# Fitting a nanobody to a DUF1033 family protein

A protein surface that mixes helices, strands and loops poses several chemical problems at once. A binder must cover nonpolar side chains without crowding them, and replace the water it strips from polar groups with hydrogen bonds of its own. Here that surface belonged to a DUF1033 family protein from Bacillaceae, and the binder was a 124-residue nanobody.

Target sequence: MTDKWRVHKIKSDCEPWLFLEGWEKDIIETIEFEKKEEALRYYAMMIYEFHQKYASVRSDELALFSFWNEGEKEFCEACDDDLQIFHGVLFAKNDEVYSLEEDEEGLKMLRTK

Starting nanobody: QVQLQESGGGLVQAGGSLRLSCTTSGFTFSDLAMSWFRQAPGEEREFVGEIFIIGGGTRYADSVKGRFTISRDNAKNTFYLQMNSLKTEDTAVYYCARLGPWGDKGVPEDYDPWGQGTQVTVSS

Predicted complex (target, then binder):
């Protein structure tokens, strides 16, 4: 079985943290790679682009980057309120979130400039 | 604990160049950015520019775009601020600072730690 490396683009009205159940429903785009290195380069490129677009950012375990601009909100009819919109980039191995925190070789690839 | 030390400041004539260095004693991969700020006497700290740890991008304040460049040398644990076409308005103490795992980019309160600062003086 060949592993698949995935980079997910997420749009959510709650922060798409690694431990929130049901985060998969907020995926709006997925790019798959057979090679980890190619997936990491794409992941880094998306993070670079999002840094240019959004003022606020958070990272969890280096596997999820969440970006937002305070003024970007969408009405939630069920909530009867405007909710902050978050844009996420998530790194996964197969169907599971892949934490880069202890992956020294992967992190070296992401730091190269 | 991460420690930051700036160096390379000094006196330079307008139109000249200087390169500042920020050497770090340690680093975590959860950090978002290494940034340069400056502070002139009687003023608040002003964002100058930063380099992102993951993804590798840079960004700059409008007042320095095209004149200042940030780069890094991972082997030396050092970040650089190359300052060209210096103006007297660039006179300030320059600080490097770390943005941890979250924060508002360019908001000084979200950065920790800070270096001790290095003085840059641009004479006319």
């Amino acid at each position: 079985m060949t592993d698949k490396w995935r980079v997910h683009k997420i749009k959510s009205d709650c922060e798409p943290w690694l431990f929130l159940e049901g985060w998969e429903k907020d995926i709006i785009e997925t790019i798959e790679f057979e090679k980890k290195e190619e997936a990491l380069r794409y992941y880094a490129m998306m993070i670079y682009e999002f840094h240019q677009k959004y003022a606020s950012v958070r990272s969890d375990e280096l596997a999820l980057f969440s970006f937002w601009n305070e003024g970007e909100k969408e009405f939630c009819e069920a909530c009867d309120d405007d909710l902050q919109i978050f844009h996420g980039v998530l790194f996964a191995k197969n169907d599971e979130v892949y934490s880069l925190e202890e992956d020294e070789e992967g992190l070296k690839m992401l730091r190269t400039k | 604990q991460v420690q930051l030390q700036e160096s390379g400041g000094g006196l330079v004539q307008a139109g000249g160049s200087l390169r500042l260095s920020c050497t770090t004693s340690g680093f975590t991969f959860s950090d978002l950015a290494m940034s340069w700020f400056r502070q002139a006497p009687g003023e608040e700290r002003e964002f100058v520019g930063e380099i992102f740890i993951i993804g590798g991008g840079t960004r700059y304040a409008d007042s320095v775009k095209g004149r200042f460049t940030i780069s890094r040398d991972n082997a030396k644990n050092t970040f650089y601020l190359q300052m060209n076409s210096l103006k007297t308005e660039d006179t300030a103490v320059y600080y490097c600072a770390r943005l941890g795992p979250w924060g508002d980019k360019g908001v000084p309160e979200d950065y920790d730690p800070w270096g001790q600062g290095t003085q840059v003086t641009v004479s006319s």

All structures and binding outcomes below were computed by a predictive model, and none was measured experimentally. Each candidate was built on and compared with the baseline, the best design up to that point. Numbering is sequential along each chain, with no antibody scheme applied, and residues belong to the binder unless assigned to the target.

## 1. Gly55Val

Gly55 in CDR2 had no assignable contacts, because the starting nanobody could not be placed reliably on the target. When introduced into this binder, Gly55Val impaired predicted binding. Placement remained uncertain, so no contact explained the loss.

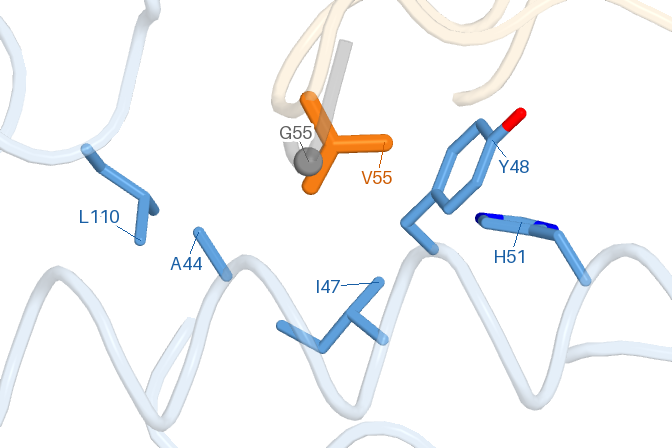
Gly55Val near target Ile47, Tyr48 and His51, with the old side chain gray, the new one orange and target residues blue. These views use one predicted model apiece and draw its polar contacts as dashes; a bond that most other predictions lack is treated as absent in the text.

## 2. Ile54Leu + Gly57Pro

Ile54 and Gly57, also in CDR2, likewise lacked defined partners. In the Ile54Leu + Gly57Pro variant, modelled recognition of the target was poorer. Moving a side-chain branch and stiffening the loop produced no dependable binding mode.

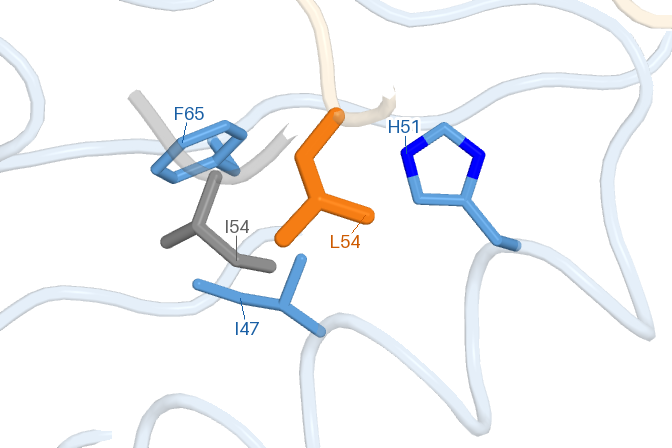
Ile54Leu near target Ile47, His51 and Phe65, with the old binder laid onto the new pose.

## 3. Gly57Leu + Gly103Met

This candidate put nonpolar side chains on glycines in CDR2 and CDR3, neither with established contacts. It showed poorer predicted binding. Its orientation was also unresolved, and the starting sequence remained the baseline.

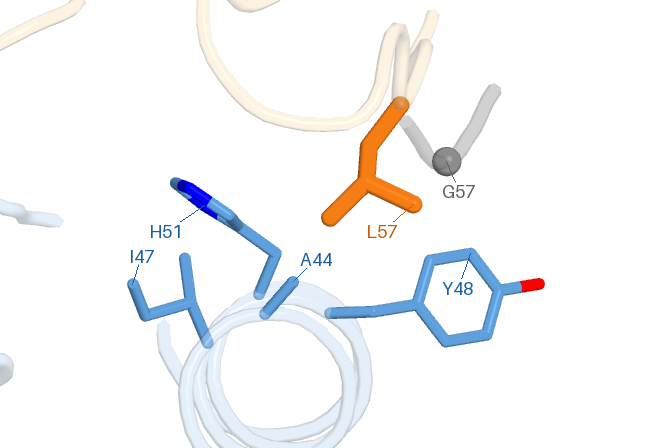
Gly57Leu near target Ala44, Ile47, Tyr48 and His51.

## 4. Pro101Lys

Pro101 in CDR3, with no known partner, became lysine. Predicted affinity was greatly improved, and the candidate became the baseline. Lys101 formed a backbone-to-backbone hydrogen bond with target Ser59 and a salt bridge with target Glu101. Proline restricts the backbone and lacks an amide hydrogen, so its removal may have let CDR3 pair with the target strand, with the new charge possibly helping.

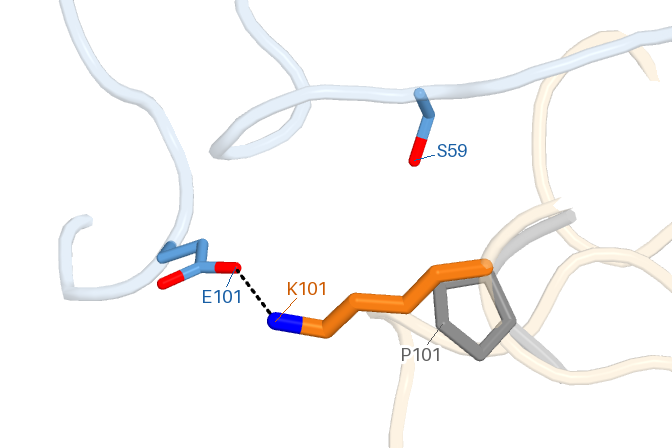
Pro101Lys with target Ser59 and Glu101.

## 5. Gly57Pro

Gly57 only grazed target Tyr48. Calculations indicated that Gly57Pro disfavored complex formation. Pro57 rested on that tyrosine, Phe52 gained contact with target Ile47 and Phe65, and Lys105 with target His51. The added packing did not explain the decline.

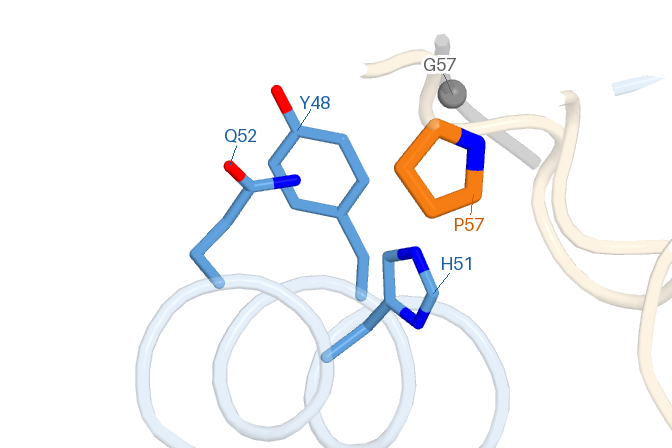
Gly57Pro beside target Tyr48, His51 and Gln52.

## 6. Phe52Val

Phe52 in CDR2 lay against target His51, on a helix. Phe52Val was evaluated for its effect on binding, and the prediction was strongly unfavorable. The nanobody lost its reliable placement, perhaps because valine was too short to replace the ring's broad contact.

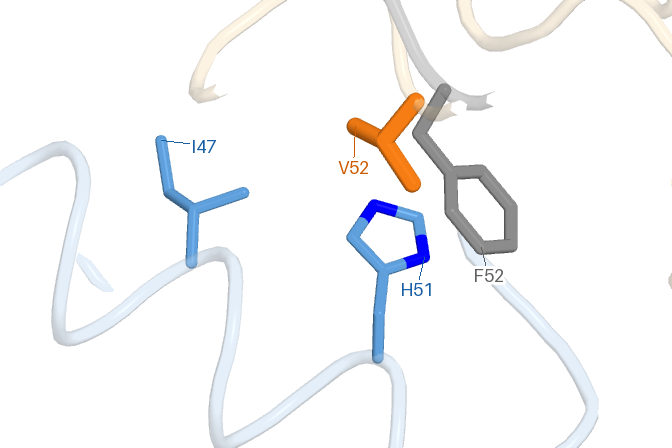
Phe52Val near target Ile47 and His51.

## 7. Asp104Pro

Asp104 in CDR3 hydrogen-bonded to target Ser56. Introducing proline here severely impaired predicted binding, and no well-defined complex remained. Proline's constrained backbone probably disturbed the stretch of CDR3 running along the target strand.

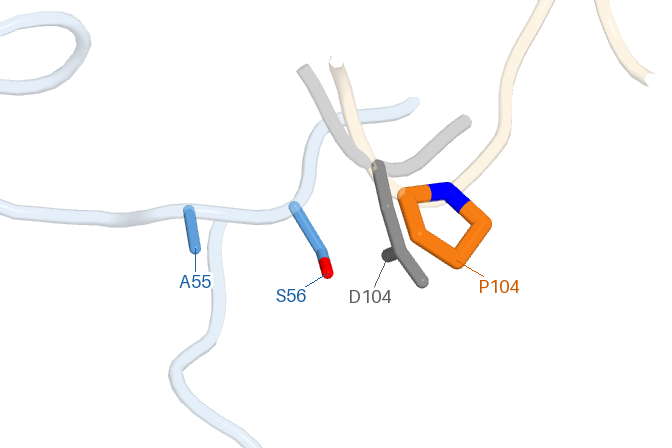
Asp104Pro near target Ala55 and Ser56.

## 8. Gly57Tyr + Asp104Arg

Gly57 still skimmed target Tyr48, and Asp104 bonded to target Ser56. In the double variant, modelled recognition was better, and both edits entered the baseline. Tyr57 packed against target Tyr48, Arg104 made only glancing contact with target Ala55, Ser56 and Glu70, and Gly55 gained a backbone hydrogen bond with target Leu110. Aromatic packing was a plausible contributor, but the edits were not separated.

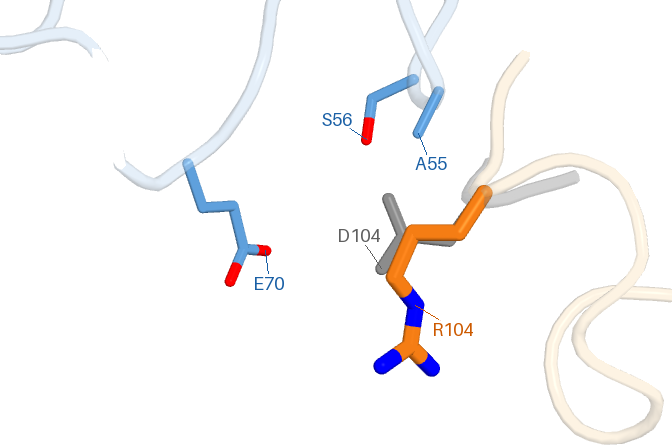
Asp104Arg near target Ala55, Ser56 and Glu70.

## 9. Gly55Phe + Tyr57Val

Gly55 bonded to the backbone of target Leu110, while Tyr57 leaned on target Tyr48. The variant showed far poorer predicted binding. Phe55 contacted target Ala44, Ile47, Phe65 and Leu110, and the new valine still met target Tyr48. However, the backbone bond disappeared and Leu32 left target Phe65. Bulk at position 55 may have disrupted the fit, although losing the Tyr57 ring could also have mattered.

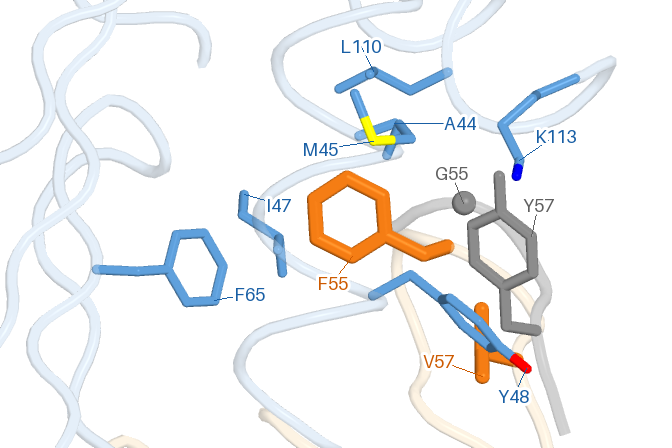
Gly55Phe + Tyr57Val among target Ala44, Ile47, Tyr48, Phe65 and Leu110.

## 10. Lys101Asn + Lys105Ile

Lys101 engaged target Ser59 and Glu101. Lys105, also in CDR3, hydrogen-bonded to the target's His51 side chain and its His51, Tyr54 and Ala55 backbone, while lying against target His51, Ala55 and Val57.

Predicted affinity for the double edit was severely compromised. The backbone pairings with target Ser59 and Ala55 survived, but the salt bridge and the other Lys105 hydrogen bonds did not. Backbone pairing alone therefore seemed insufficient, though the cost could not be divided between the edits.

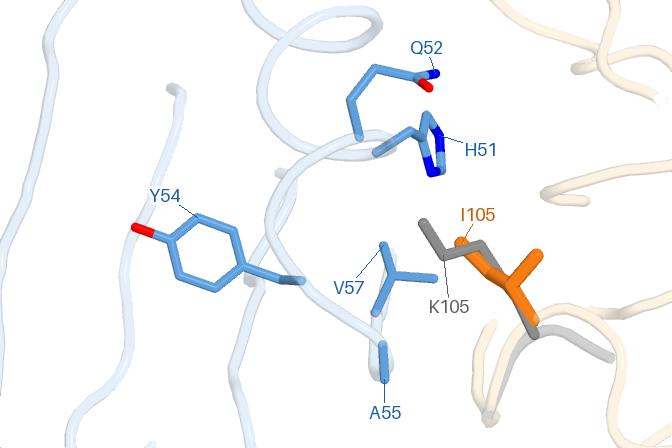
Lys105Ile beside target His51, Tyr54, Ala55 and Val57.

## 11. Met34Val + Asp110Asn

Neither Met34 in CDR1 nor Asp110 in CDR3 touched the target consistently. Calculations indicated that the pair of edits favored complex formation, and both were carried forward.

The new residues also made no steady contact. Elsewhere, Tyr57 gained target His51 and Gln52, and framework Asn74 reached target Arg111, while Ile54 left target Leu62 and Lys105 left target Val57. The benefit was presumably indirect, through loop positioning or charge.

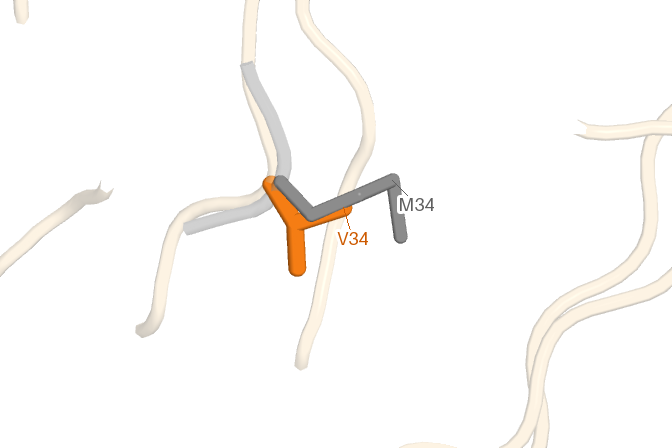
Met34Val, with no target residue close enough to be drawn.

## 12. Tyr57Pro

Tyr57 now spanned target Tyr48, His51 and Gln52. Tyr57Pro was evaluated, and its predicted effect on binding was roughly neutral, so the baseline kept tyrosine. Proline retained target Tyr48 and His51. The Phe52 and Ile53 backbones bonded to target Thr112 and Ile54 met target Arg111, possibly offsetting the lost packing of Leu32 against target Phe65 and Lys105 against target His51.

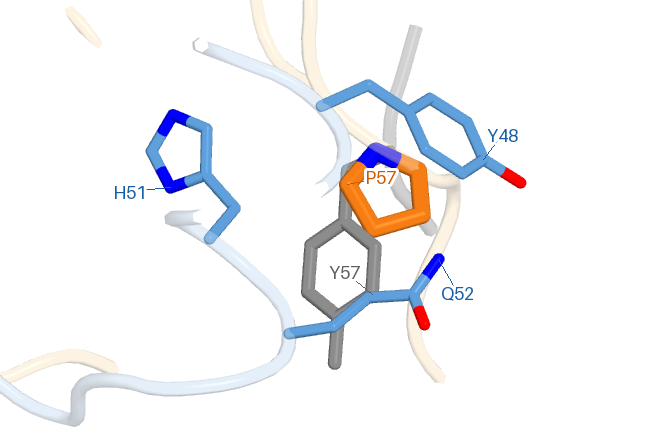
Tyr57Pro beside target Tyr48, His51 and Gln52.

## 13. Ile54Leu + Tyr57Leu

Ile54 sat against target Phe65 and Leu110, and Tyr57 lay along the target helix. Introducing leucine at both positions impaired predicted binding. Leu54 kept the same partners, but Leu57 reached only target Tyr48. Lys105 shifted its packing from target His51 to target Val57, and Ser30 met target Glu101. Reduced coverage of the helix was a possible cause, without excluding a cost at position 54.

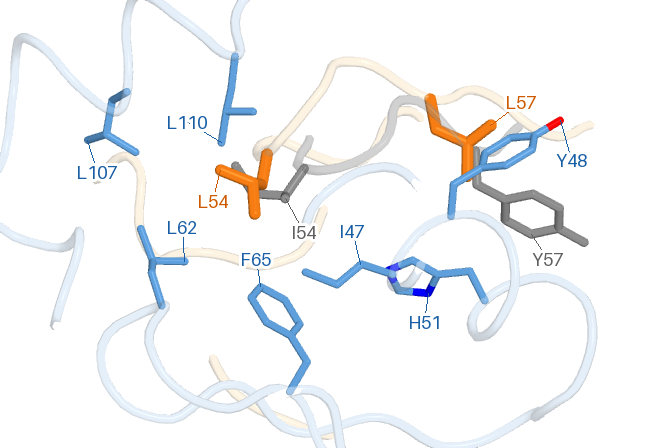
Ile54Leu + Tyr57Leu among target Tyr48, His51, Phe65 and Leu110.

## 14. Phe52Leu + Gly56Tyr

Phe52 contacted target His51, and Gly56 in CDR2 brushed target Tyr48. In this variant, computed recognition was much poorer. The nanobody shifted, with Leu52 against target Tyr48 and His51 and Tyr56 against target Lys113, while Tyr57 lost target His51 and Gln52. Either edit could have unseated CDR2.

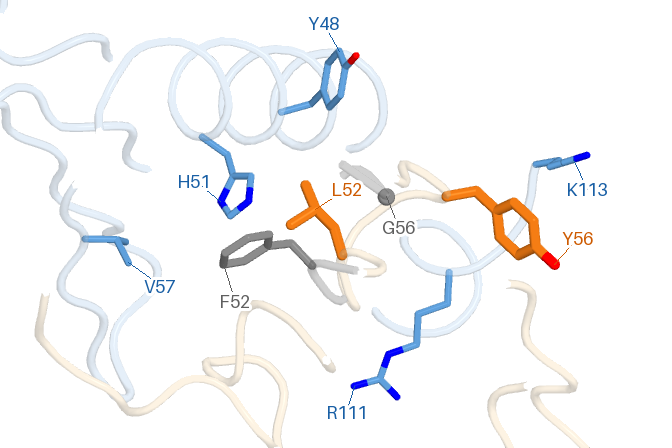
Phe52Leu + Gly56Tyr near target Tyr48, His51 and Lys113.

## 15. Tyr57Lys

Lysine replaced the ring that covered target Tyr48, His51 and Gln52. The variant showed far poorer predicted binding. Lys57 kept only target Tyr48, suggesting that a flexible, charged chain covered this helical face less well than a ring.

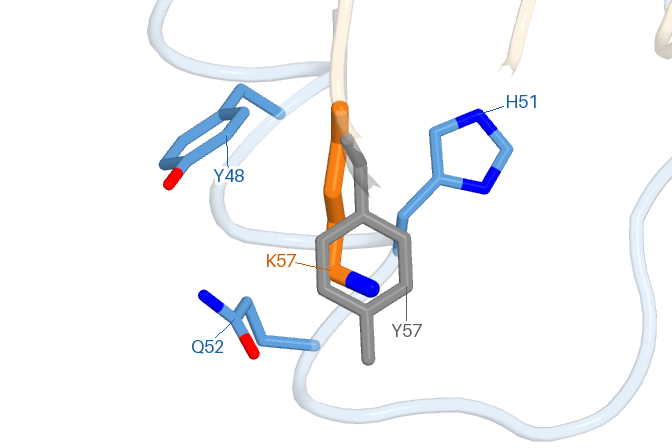
Tyr57Lys beside target Tyr48, His51 and Gln52.

## 16. Lys105Arg

Lys105 hydrogen-bonded to target His51, Tyr54 and Ala55, where the helix gave way to a strand. Expected affinity for Lys105Arg was severely compromised. Arginine kept those bonds, added another to the target Ala55 backbone and touched target Val57, so the contacts did not account for the loss. Its broad guanidinium group may have fitted less comfortably than lysine's compact amine.

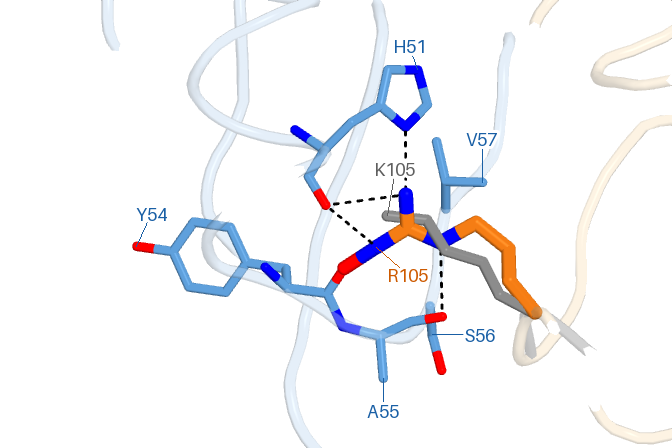
Lys105Arg with target His51, Tyr54, Ala55 and Val57.

## 17. Lys101Ile + Arg104Tyr

In this baseline, Lys101 held only its backbone bond with target Ser59. Arg104 rested on target Ala55 and formed a salt bridge with target Glu70. Calculations indicated that the two edits strongly disfavored complex formation. No reliable placement remained, perhaps because of the branched residue at 101 or the loss of positive charge.

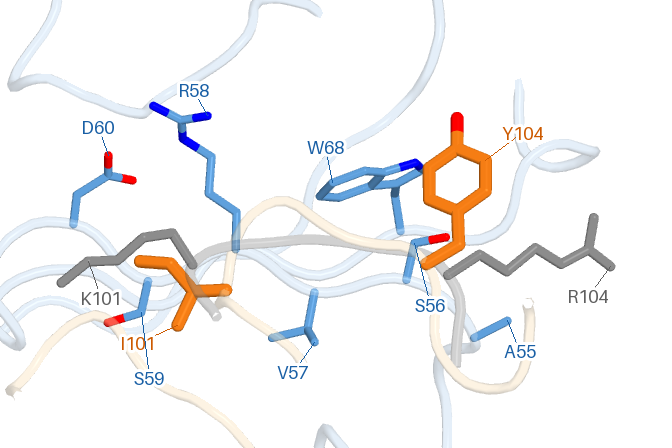
Lys101Ile + Arg104Tyr laid onto the earlier design's pose, near target Ala55 through Asp60 and Trp68.

## 18. Arg104Met

Uncharged methionine replaced the arginine that contacted target Ala55 and Glu70. The predicted effect on binding was about neutral, and the baseline stood. Met104 kept target Ala55, and Ile54 regained target Leu62. The salt bridge appeared dispensable when a long side chain preserved the packing.

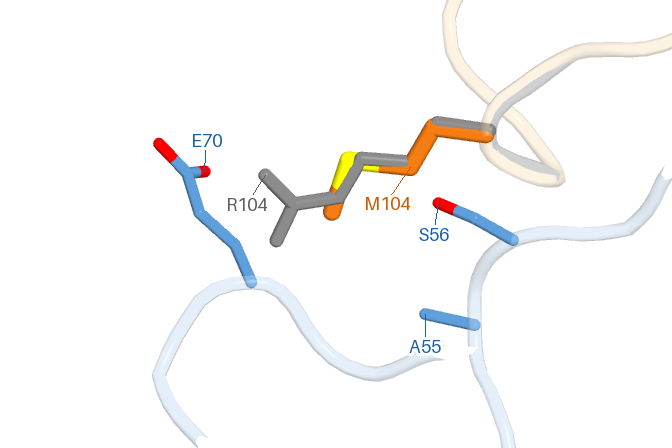
Arg104Met near target Ala55, Ser56 and Glu70.

## 19. Leu32Ile + Phe52Trp

Leu32 in CDR1 nestled against target Val57 and Phe65, and Phe52 against target His51. Introduced together, the edits greatly impaired predicted binding. Ile32 exchanged target Phe65 for target Arg58 and Ser59. Trp52 reached target Tyr48 and His51, while Tyr57 and Lys105 lost their packing on that histidine. The larger ring may have crowded its neighbors, though neither edit was tested alone.

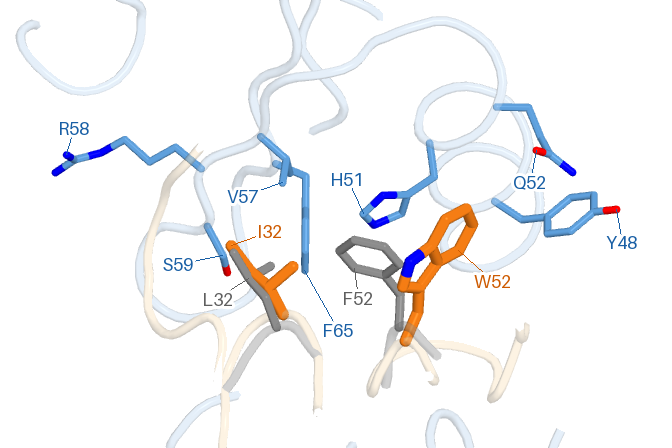
Leu32Ile + Phe52Trp among target Tyr48, His51, Val57 and Phe65.

## The resulting design and what the target favors

The best design was candidate 11, carrying Met34Val + Gly57Tyr + Pro101Lys + Asp104Arg + Asp110Asn. Its predicted binding was far better than that of the starting nanobody, and its interface was modelled with confidence.

Final nanobody: QVQLQESGGGLVQAGGSLRLSCTTSGFTFSDLAVSWFRQAPGEEREFVGEIFIIGGYTRYADSVKGRFTISRDNAKNTFYLQMNSLKTEDTAVYYCARLGKWGRKGVPENYDPWGQGTQVTVSS

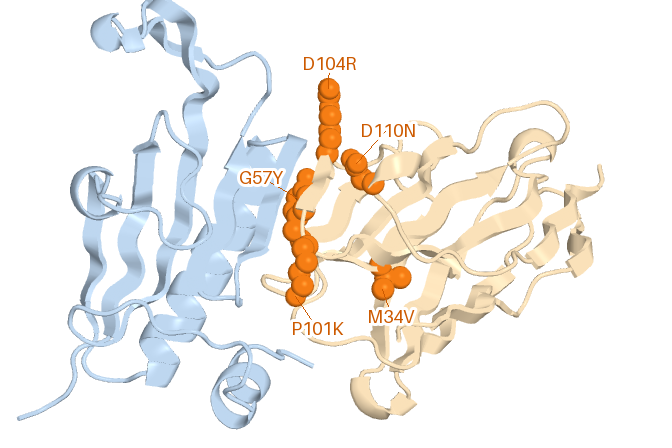
The whole final complex, with the target pale blue, the binder pale orange and side chains that differ from the start as orange spheres.

The predictions favored a CDR3 whose backbone paired with the target strand, with Lys101, Gly103 and Lys105 bonding to target Ser59, Val57 and Ala55, respectively. Lysine was the best residue tried at 101, although its salt bridge did not persist. At 105, even arginine could not replace lysine. Position 104 accepted arginine or methionine against target Ala55.

Around the helix, the predictions favored phenylalanine at 52 and a residue at 57 that reached both target Tyr48 and His51. Tyrosine served, as did proline in the later baseline only. Leu32 and Ile54 supplied aliphatic cover for target Phe65. Phe29, Ser30, Asn74 and Trp102 also made contact, but their preferences went untested.

The models argued against proline at 101 or 104, valine at 52 and lysine at 57. Replacing Gly55 or Gly56 with larger residues also fared poorly, though mostly in paired edits. Extra contacts often accompanied poorer predicted binding, so the predictions gave more reason to preserve the strand pairing and the fit around target His51 than to add bulk.